Student: This site sets a mixed problem. Its helices put lysines and glutamates around small alanines, and a nearby loop adds histidines and another lysine. A binder has to answer charges of both signs and still cover the nonpolar patches. The target is centromere protein M from Strongyloidea, possibly just one domain of it.
Target: MQQKSPIVLIVAGEESELIVRALSEVFCAAFHISSSVLVIDLTSESVREKLHEGLDRAVHSTVPLAILNGVDHLGWDSPLILHAFADDSSLTTSRALLLLTMKKNFHVSKEQCEKSVMEYLSAKWINGGGSADNVFPILSRIMQFLICL
The binder is an antibody Fv, with a heavy chain (HC) and a light chain (LC), each numbered straight along its own sequence.
Starting design: VH: EVQLQESGPSLVKPSQTLSLTCSVTGDLVSRRAWSWIRKFPGNKLEYMGYIEYDGDAEYHPSLKSRISITRDTSKNQHYLQLSSVTTEDTATYYCANLDKNYWGEGTLVTVSA VL: DIVLTQSPATLSVTPGDSVSLSCRASQSIEGDLHWYQQKSHESPRLLIKYALVLFSGIPSRFSGSGSGTDFTLSINSVETEDFGMYFCQQDLGDDNTFGGGTKLEIK

Modelled complex:
């Protein structure tokens, strides 16, 4: 059985967590999933420990969907964890869907938004201790799909 | 090349309404948010407010009761109105988009009896 | 309102000196701090976005650092065209404010 990279969707905007919750409910209804969806608050303390534990539990779950809120608050090496899940995870038998949120508003029309999101996230993660050589490849892997509210 | 140009009166009497126009060329008013900033004598800057790409405006709380920012997408312009001005409103007024570093040349407005 | 306090108010230097300008926020603004330069009779010019990122076309002698409440703009080897006013600005959420400015002047 071949392991596939997760599908990553980023939703940006003040209402992003509400929209992502609604999307997860539609997904679960469409696929007849009744169990609760894993939700991780990336703005909390000890995010690294919680993220590792939470994603490991998702691997053992029957629901291949996780919500990660506040992606712009990840610490230096927490984006490397997301890169591993976006790139190559040998721990799951199905393609997972990761719904990532951030509450930042970019004040541009939706077709202009990708560049603004890239600039903002790279600045936040470099300021958190990352190097450009590490941060930009991670962003290119996780910014597959983007919705700016 | 994007250019912003402020226009309007350079002298306004106290209690009147200050009205300024920002003309945008090289970009669309509907594409991004547009801000008004003013610089007081003494080199202090104040962010006054902005109009969103969709036409909604937000204002600094200290000005909220007397400021209005509007736009006309067909003319590719946006506008500042500041009512009930006093001599403390004497400043150089700029229209801008801060994220793209678009700034007008600024226009000095003096409020004097 | 988030207050940005810039120090010093005036910094007198000789071309070639290296300098640091401070901006302190009254509460955490994370990394949502931007630096502007304004020379006499000119409009403000963006130097640094998000505390760290050099804006396109800005010389590499400018750099930024800091997060949370304490931020620094550094100029390595000041040139004669660098004299003027420097402002920090924050836009966390929709709450936009400017600092009071630092004047960089020739000694």
């Amino acid at each position: 059985m071949q392991q596939k990279s997760p599908i990553v969707l980023i939703v940006a905007g003040e209402e992003s967590e509400l929209i992502v919750r609604a999307l997860s409910e539609v997904f679960c209804a469409a696929f007849h999933i009744s169990s609760s969806v894993l939700v991780i608050d990336l703005t909390s303390e000890s995010v690294r420990e919680k993220l590792h534990e939470g994603l490991d539990r998702a691997v053992h779950s029957t629901v291949p969907l996780a919500i990660l809120n506040g992606v712009d608050h990840l610490g230096w090496d927490s984006p490397l964890i997301l890169h591993a899940f976006a790139d190559d995870s040998s721990l799951t038998t199905s393609r997972a869907l990761l719904l990532l949120t951030m509450k930042k508003n970019f004040h541009v029309s939706k077709e202009q938004c990708e560049k603004s999101v890239m600039e903002y996230l790279s600045a936040k993660w470099i300021n958190g201790g990352g190097s450009a050589d590490n941060v930009f490849p991670i962003l290119s892997r996780i910014m597959q799909f983007l919705i700016c509210l | 090349e994007v250019q912003l140009q402020e226009s309007g009166p350079s002298l306004v009497k106290p209690s009147q309404t200050l009205s300024l126009t920002c003309s945008v060329t090289g970009d669309l008013v509907s594409r991004r948010a547009w801000s008004w900033i003013r610089k007081f004598p003494g080199n202090k800057l104040e962010y006054m407010g902005y109009i969103e790409y969709d036409g909604d405006a937000e204002y600094h709380p200290s000005l909220k009761s007397r400021i209005s920012i509007t736009r006309d997408t067909s003319k590719n312009q946006h506008y500042l109105q500041l009512s009930s001005v006093t001599t403390e409103d004497t400043a150089t007024y700029y229209c801008a988009n801060l994220d793209k570093n678009y700034w007008g040349e600024g226009t000095l407005v003096t409020v004097s009896a | 309102d988030i207050v940005l306090t810039q120090s010093p108010a005036t910094l007198s230097v000789t071309p070639g000196d290296s300098v640091s300008l401070s901006c302190r926020a009254s509460q955490s603004i994370e990394g949502d701090l931007h630096w502007y330069q304004q020379k006499s009779h000119e409009s403000p010019r963006l130097l640094i976005k998000y505390a760290l990122v050099l804006f396109s076309g800005i010389p590499s002698r400018f750099s930024g650092s800091g997060s949370g409440t304490d931020f620094t703009l550094s100029i390595n080897s000041v040139e004669t065209e660098d004299f003027g006013m420097y402002f920090c600005q924050q836009d966390l959420g929709d709450d936009n404010t400017f600092g009071g400015g630092t004047k960089l002047e020739i000694k």
How do we know what an edit does?

Tutor: Only by computation. The structures are modelled, and every effect on binding we discuss is a calculated interface score that no experiment has tested. Each trial is compared with the current lead, which at first is the starting design.

Student: Trial 1 pairs HC S30V, in CDR-H1, with LC D91E, in CDR-L3. Is complex formation favoured or disfavoured?

Tutor: Complex formation is predicted to be disfavoured, so the starting design stays the current lead. HC S30 only grazes S109 of the target, while LC D91 forms a salt bridge with the target's K104. The variant's pose is too uncertain to show what replaces them. E91 keeps the negative charge but is longer, so the fit around K104 may suffer; the pairing leaves that open.

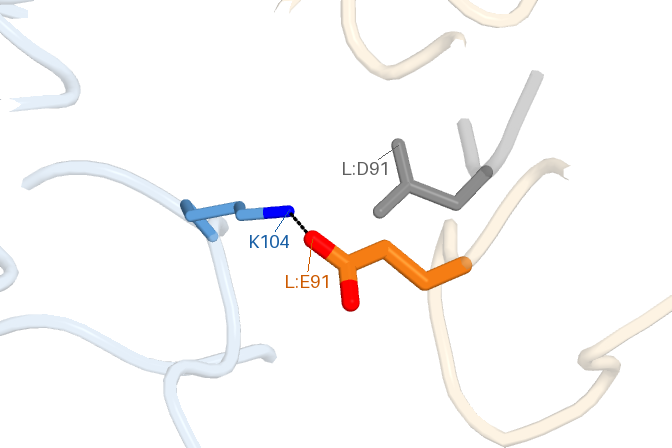
Close-up of LC D91E beside target residue K104, with the old side chain in gray, the new one in orange and the target in blue. Throughout, dashed lines are the polar contacts of just the one model drawn; the discussion ignores those that don't recur across predictions.

Student: Trial 2 puts HC E52D, in CDR-H2, together with LC D91Q. Is this a worse binder than the current lead?

Tutor: Yes, it is predicted to bind worse, and the current lead is unchanged. HC E52 hydrogen-bonds to the target's H107 and packs against it; LC D91 again has its salt bridge with K104. The new contacts can't be read with confidence. D52 is a shorter acid and Q91 has no charge, so reach at one position and charge at the other may both matter.

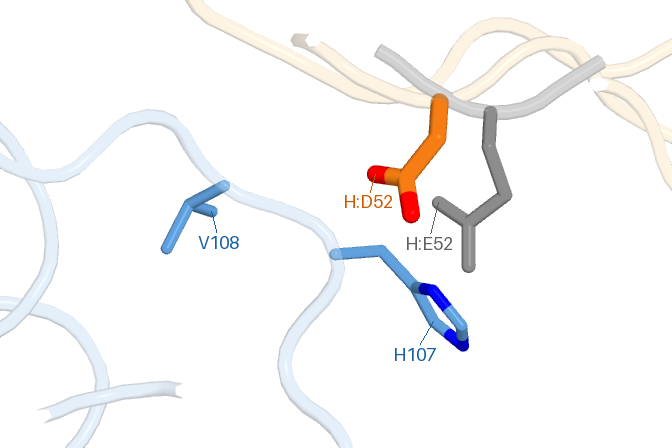
Close-up of HC E52D near target residues H107 and V108.

Student: Trial 3 stays within CDR-L2: LC L52I and LC V53L. Does the binder become less sticky toward the target?

Tutor: No, it is predicted to become much stickier, and this variant is the new current lead. L52 rests on the target's N127, whereas I52 reaches A123, I126 and N127. V53 touches A123, and L53 covers E119 as well. LC Y50 also gains packing on K104, although HC R31 loses Q112 and HC Y53 loses S109. A likely reason is better nonpolar cover of the helix, with credit shared between the two edits.

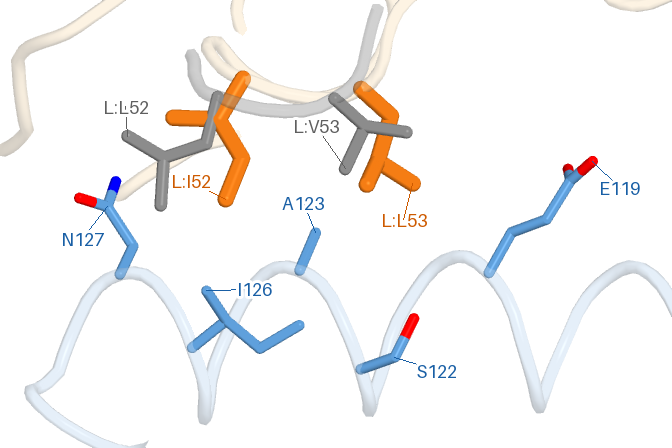
Close-up of LC L52I and V53L against target residues E119, S122, A123, I126 and N127.

Student: Trial 4 combines HC Y53N, in CDR-H2, with LC Y50T, in CDR-L2. What does that do to binding?

Tutor: It is predicted to weaken binding greatly, so the current lead holds. HC Y53 packs on V108 of the target, and LC Y50 spreads over K104, E119, Y120 and A123. No reliable pose shows what N53 and T50 do instead. Both edits swap a large aromatic ring for a small polar side chain, which probably leaves the surface poorly covered.

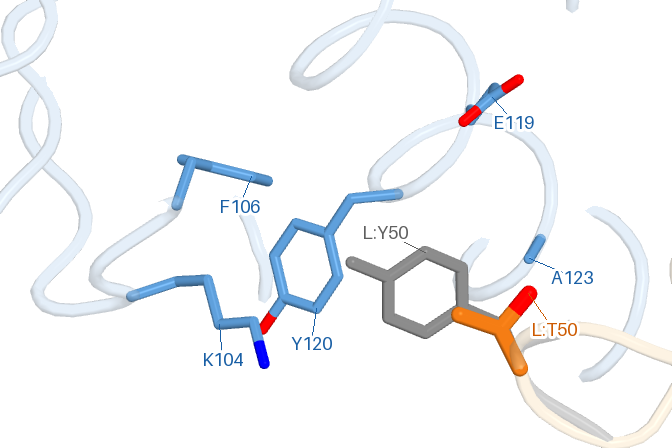
Close-up of LC Y50T, laid onto the earlier design's pose, with target residues K104, F106, E119, Y120 and A123.

Student: Trial 5 changes LC D32L, in CDR-L1, and LC D94K, in CDR-L3. How does complex formation fare?

Tutor: Complex formation is predicted to be strongly disfavoured, and the current lead remains. D32 makes a salt bridge with the target's K104. D94 sits near the target's E14, a pair of like charges, so a lysine there might look attractive. The variant's own contacts are unclear, but L32 cannot pair with K104, which may be a large part of the cost.

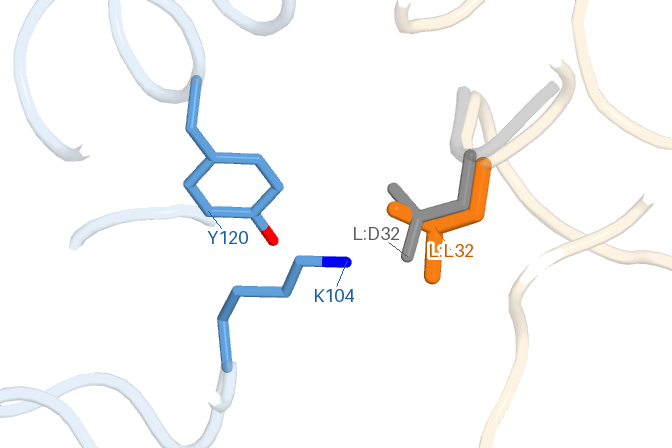
Close-up of LC D32L, laid onto the earlier design's pose, with target residues K104 and Y120.

Student: Trial 6 takes HC R32S, in CDR-H1, with LC Y50V. Is the result a worse binder than the current lead?

Tutor: Yes, by a wide margin in the prediction, and it is not carried forward. HC R32 has only a slight contact with the target's Q112, but LC Y50 covers K104, E119, Y120 and A123. The modelled pose is again too unsure to read. V50 is nonpolar but much smaller than tyrosine and has no ring, so lost cover is a plausible cause.

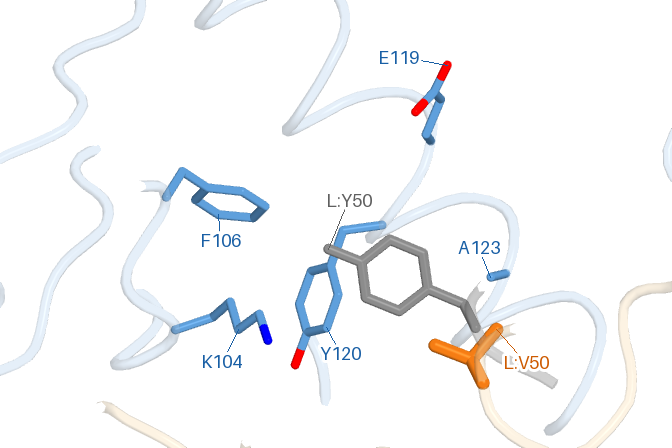
Close-up of LC Y50V with target residues K104, F106, E119, Y120 and A123.

Student: Trial 7 has HC E52Y and LC L53D. With these, is the binder less sticky?

Tutor: Yes, it is predicted to be far less sticky, and the current lead stands. HC E52 has its hydrogen bond and packing with the target's H107, and LC L53 packs on E119 and A123. Replacement contacts can't be assigned. D53 would bring a negative charge close to the target's E119, which should repel it, while Y52 gives up the acid facing H107. The trial cannot separate the two.

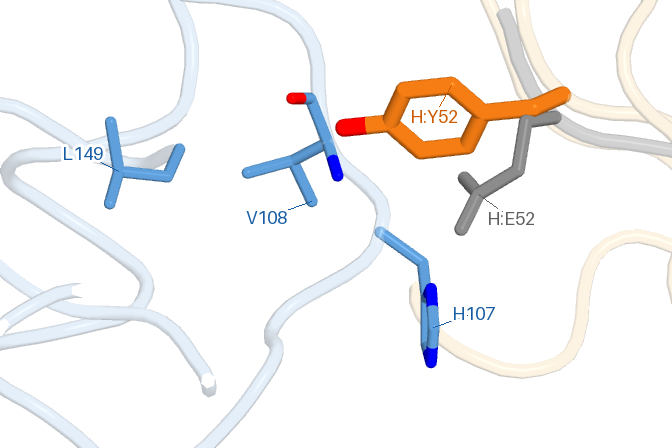
Close-up of HC E52Y, laid onto the earlier design's pose, with target residues H107, V108 and L149.

Student: Trial 8 makes two edits in CDR-L2, LC Y50K and LC I52N. What do they do to binding?

Tutor: They are predicted to weaken it severely, so we keep the current lead. Y50 packs on the target's K104, E119, Y120 and A123, and I52 on A123, I126 and N127. The new pose is not trustworthy. K50 would place a positive charge near K104, and N52 is polar where the neighbours include A123 and I126; either could hurt.

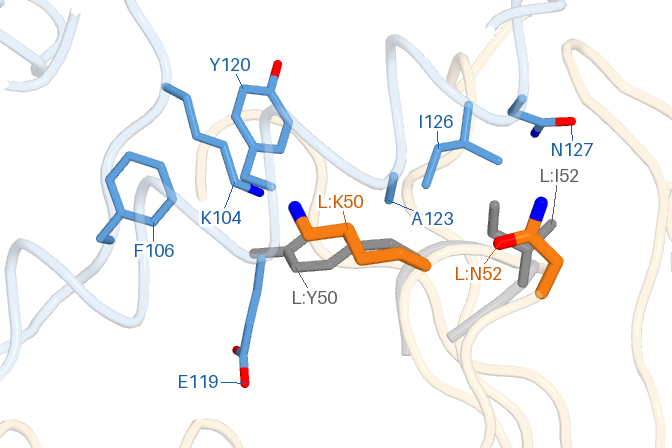
Close-up of LC Y50K and I52N, laid onto the earlier design's pose, with target residues K104, F106, E119, Y120, A123, I126 and N127.

Student: Trial 9 returns to two earlier positions with LC D32S and LC D94K. Is complex formation favoured this time?

Tutor: No, it is predicted to be disfavoured, and the current lead is kept. D32 loses its salt bridge with the target's K104, and S32 merely brushes K104 and Y120. K94 makes only light contact with E14. HC Y53 gains packing on S109, and the backbone of LC D91 gains a hydrogen bond to K104, but LC E30 now sits near D72, another acid. The missing charge pair at position 32 probably outweighs the gains.

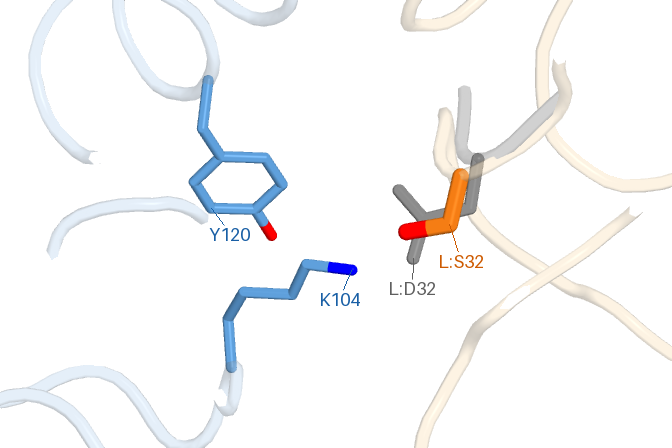
Close-up of LC D32S with target residues K104 and Y120.

Student: Trial 10 brings HC R32F, in CDR-H1, and LC G31I, in CDR-L1. Is this binder worse than the current lead?

Tutor: No, it is predicted to bind better, and it becomes the current lead. R32 only skims the target's Q112, while F32 packs on it. G31 has no steady contact, whereas I31 packs on Y120, A123, K124 and N127. HC Y53 also gains S109, and LC D94 no longer sits close to E14. Added nonpolar surface likely helps, though the trial does not say which edit helps more.

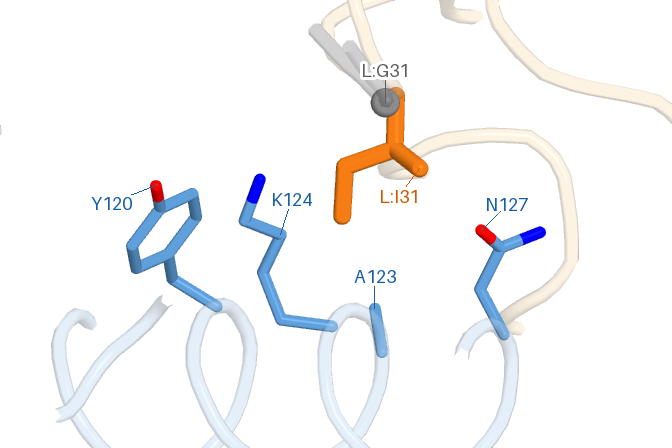
Close-up of LC G31I with target residues Y120, A123, K124 and N127.

Student: Trial 11 edits HC Y53L, in CDR-H2, and HC K100N, in CDR-H3. Does the binder lose stickiness?

Tutor: No, it is predicted to gain some, and this is the new current lead. Y53 packs on the target's H107, V108 and S109; L53 keeps V108 and S109. K100 lies near K115, a like charge, while N100 hydrogen-bonds to Q112. LC D94 gains packing on H107, but HC R31 loses a backbone hydrogen bond to S109, and LC K49 comes close to K115. Relief of the K100 repulsion is a reasonable explanation, not an isolated one.

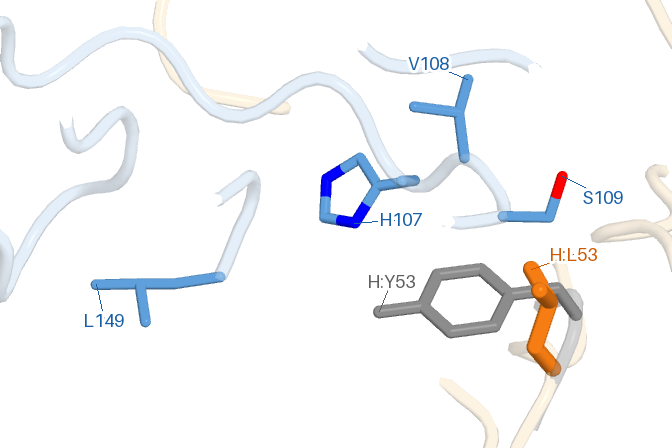
Close-up of HC Y53L with target residues H107, V108, S109 and L149.

Student: Trial 12 tries HC N100Y and LC L53E. What happens to binding?

Tutor: Binding is predicted to weaken greatly, leaving the current lead in place. N100 gives up its hydrogen bond to the target's Q112, and Y100 packs on V108 and Q112 instead. L53 packs on E119 and A123; E53 keeps A123 and gains hydrogen bonds to S122 and to the backbone of A123. Those contacts alone don't explain so large a loss. An acid placed near E119 may be part of it.

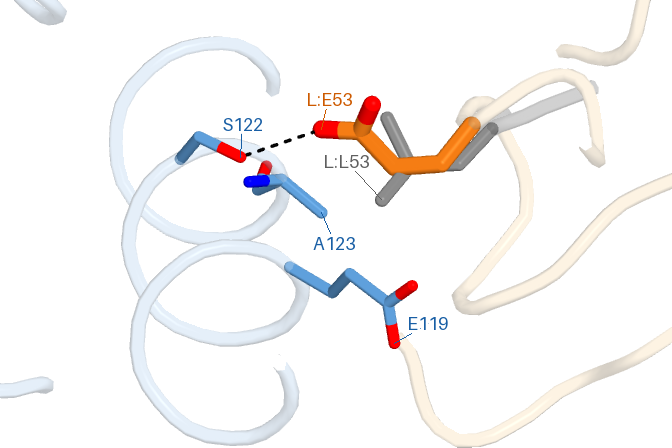
Close-up of LC L53E with target residues E119, S122 and A123.

Student: Trial 13 pairs HC R31I, in CDR-H1, with HC Y50W, in CDR-H2. Is complex formation helped?

Tutor: No, it is predicted to be disfavoured, so the current lead is retained. R31 has faint contacts with the target's S109 and E111, and I31 has none that last. Y50 grazes H107, while W50 packs on it. HC L53 loses S109. The larger ring gains contact, yet the prediction is worse, and the contacts don't clearly say why.

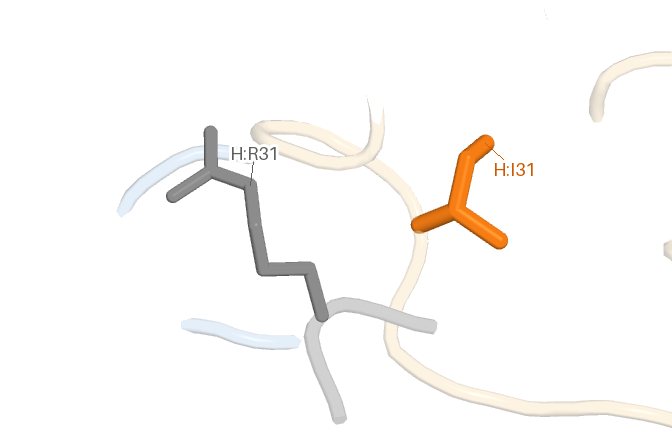
Close-up of HC R31I, with the old binder laid onto the new pose and no target residue near enough to be drawn.

Student: Trial 14 joins HC D99Q, in CDR-H3, to LC Y50N. Is it a worse binder than the current lead?

Tutor: Yes, it is predicted to bind worse, and it is set aside. D99 sits near the target's E119, a like charge, and Q99 removes that clash but touches F106 and V108 only lightly. Y50 packs on K104, E119, Y120 and A123; N50 just brushes Y120 and A123. LC D32 gains a hydrogen bond to Y120, but LC K49 no longer packs on E119. Loss of the tyrosine's broad cover is the likelier cost.

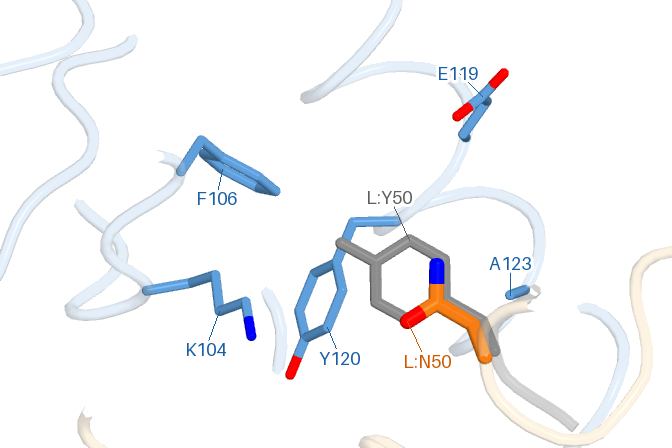
Close-up of LC Y50N with target residues K104, F106, E119, Y120 and A123.

Student: Trial 15 has LC E30D, in CDR-L1, and LC L92Y, in CDR-L3. Is the binder less sticky with them?

Tutor: No, it is predicted to be about equally sticky, so the current lead is not replaced. E30 hydrogen-bonds to the target's H73 and forms a salt bridge with K124. D30 keeps the salt bridge and packs on K124, but loses H73. Position 92 has no steady contact before or after. The retained charge pair may explain the small effect.

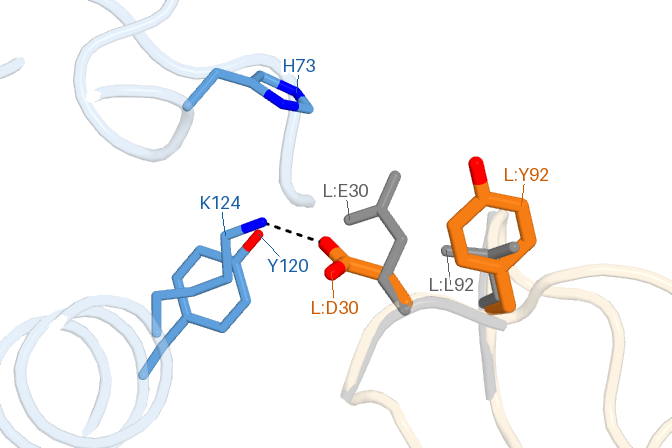
Close-up of LC E30D and L92Y with target residues H73, Y120 and K124.

Student: Trial 16 is LC Y50G with LC I52P, both in CDR-L2. What do they do to binding?

Tutor: They are predicted to weaken it badly, and the current lead stays. Y50 packs on the target's K104, E119, Y120 and A123, and I52 on A123 and I126. The variant has no dependable pose. G50 has no side chain to cover that surface, and proline's rigid ring may also disturb the loop.

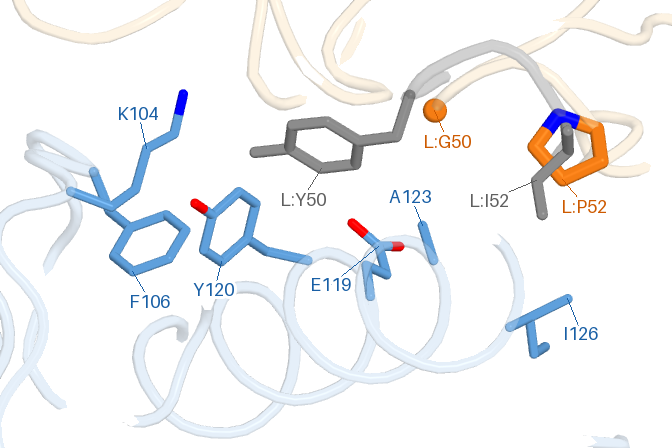
Close-up of LC Y50G and I52P, laid onto the earlier design's pose, with target residues K104, F106, E119, Y120, A123 and I126.

Student: So which design comes out on top?

Tutor: The one from trial 11, predicted to bind far better than the start. It carries HC R32F, Y53L and K100N, and LC G31I, L52I and V53L.
Best design: VH: EVQLQESGPSLVKPSQTLSLTCSVTGDLVSRFAWSWIRKFPGNKLEYMGYIELDGDAEYHPSLKSRISITRDTSKNQHYLQLSSVTTEDTATYYCANLDNNYWGEGTLVTVSA VL: DIVLTQSPATLSVTPGDSVSLSCRASQSIEIDLHWYQQKSHESPRLLIKYAILLFSGIPSRFSGSGSGTDFTLSINSVETEDFGMYFCQQDLGDDNTFGGGTKLEIK

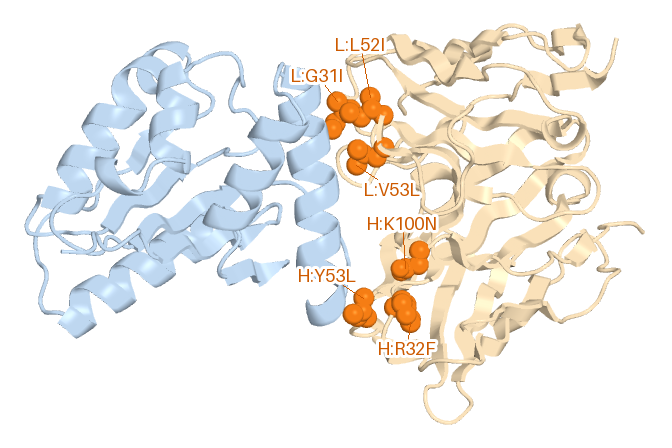
The whole final complex, with the target in pale blue, the binder in pale orange and the side chains that differ from the start as orange spheres.

Student: What does this target want from a binder?

Tutor: The predictions favor a nonpolar light-chain patch on the helix around A123. LC 50 wants tyrosine: T, V, K, N and G all score worse there, though always beside a second edit. LC 31 and 52 suit isoleucine, and LC 53 suits leucine; avoid acids at 53, near E119.

Around that patch, charges should be matched. LC D32 answers K104, and both L and S score worse there, although D94K accompanies each. LC 30 needs an acid for K124, and either E or D seems to serve. LC D91 is best left alone, since E and Q both score worse in mixed trials. Lysine at LC 94 has no support so far.

On the heavy chain, E52 suits H107 better than D or Y appears to, F32 packs on Q112, L53 covers V108 and S109, and N100 bonds to Q112 without setting a lysine near K115. Because every trial joins two edits, treat these as leanings for single positions, not proof.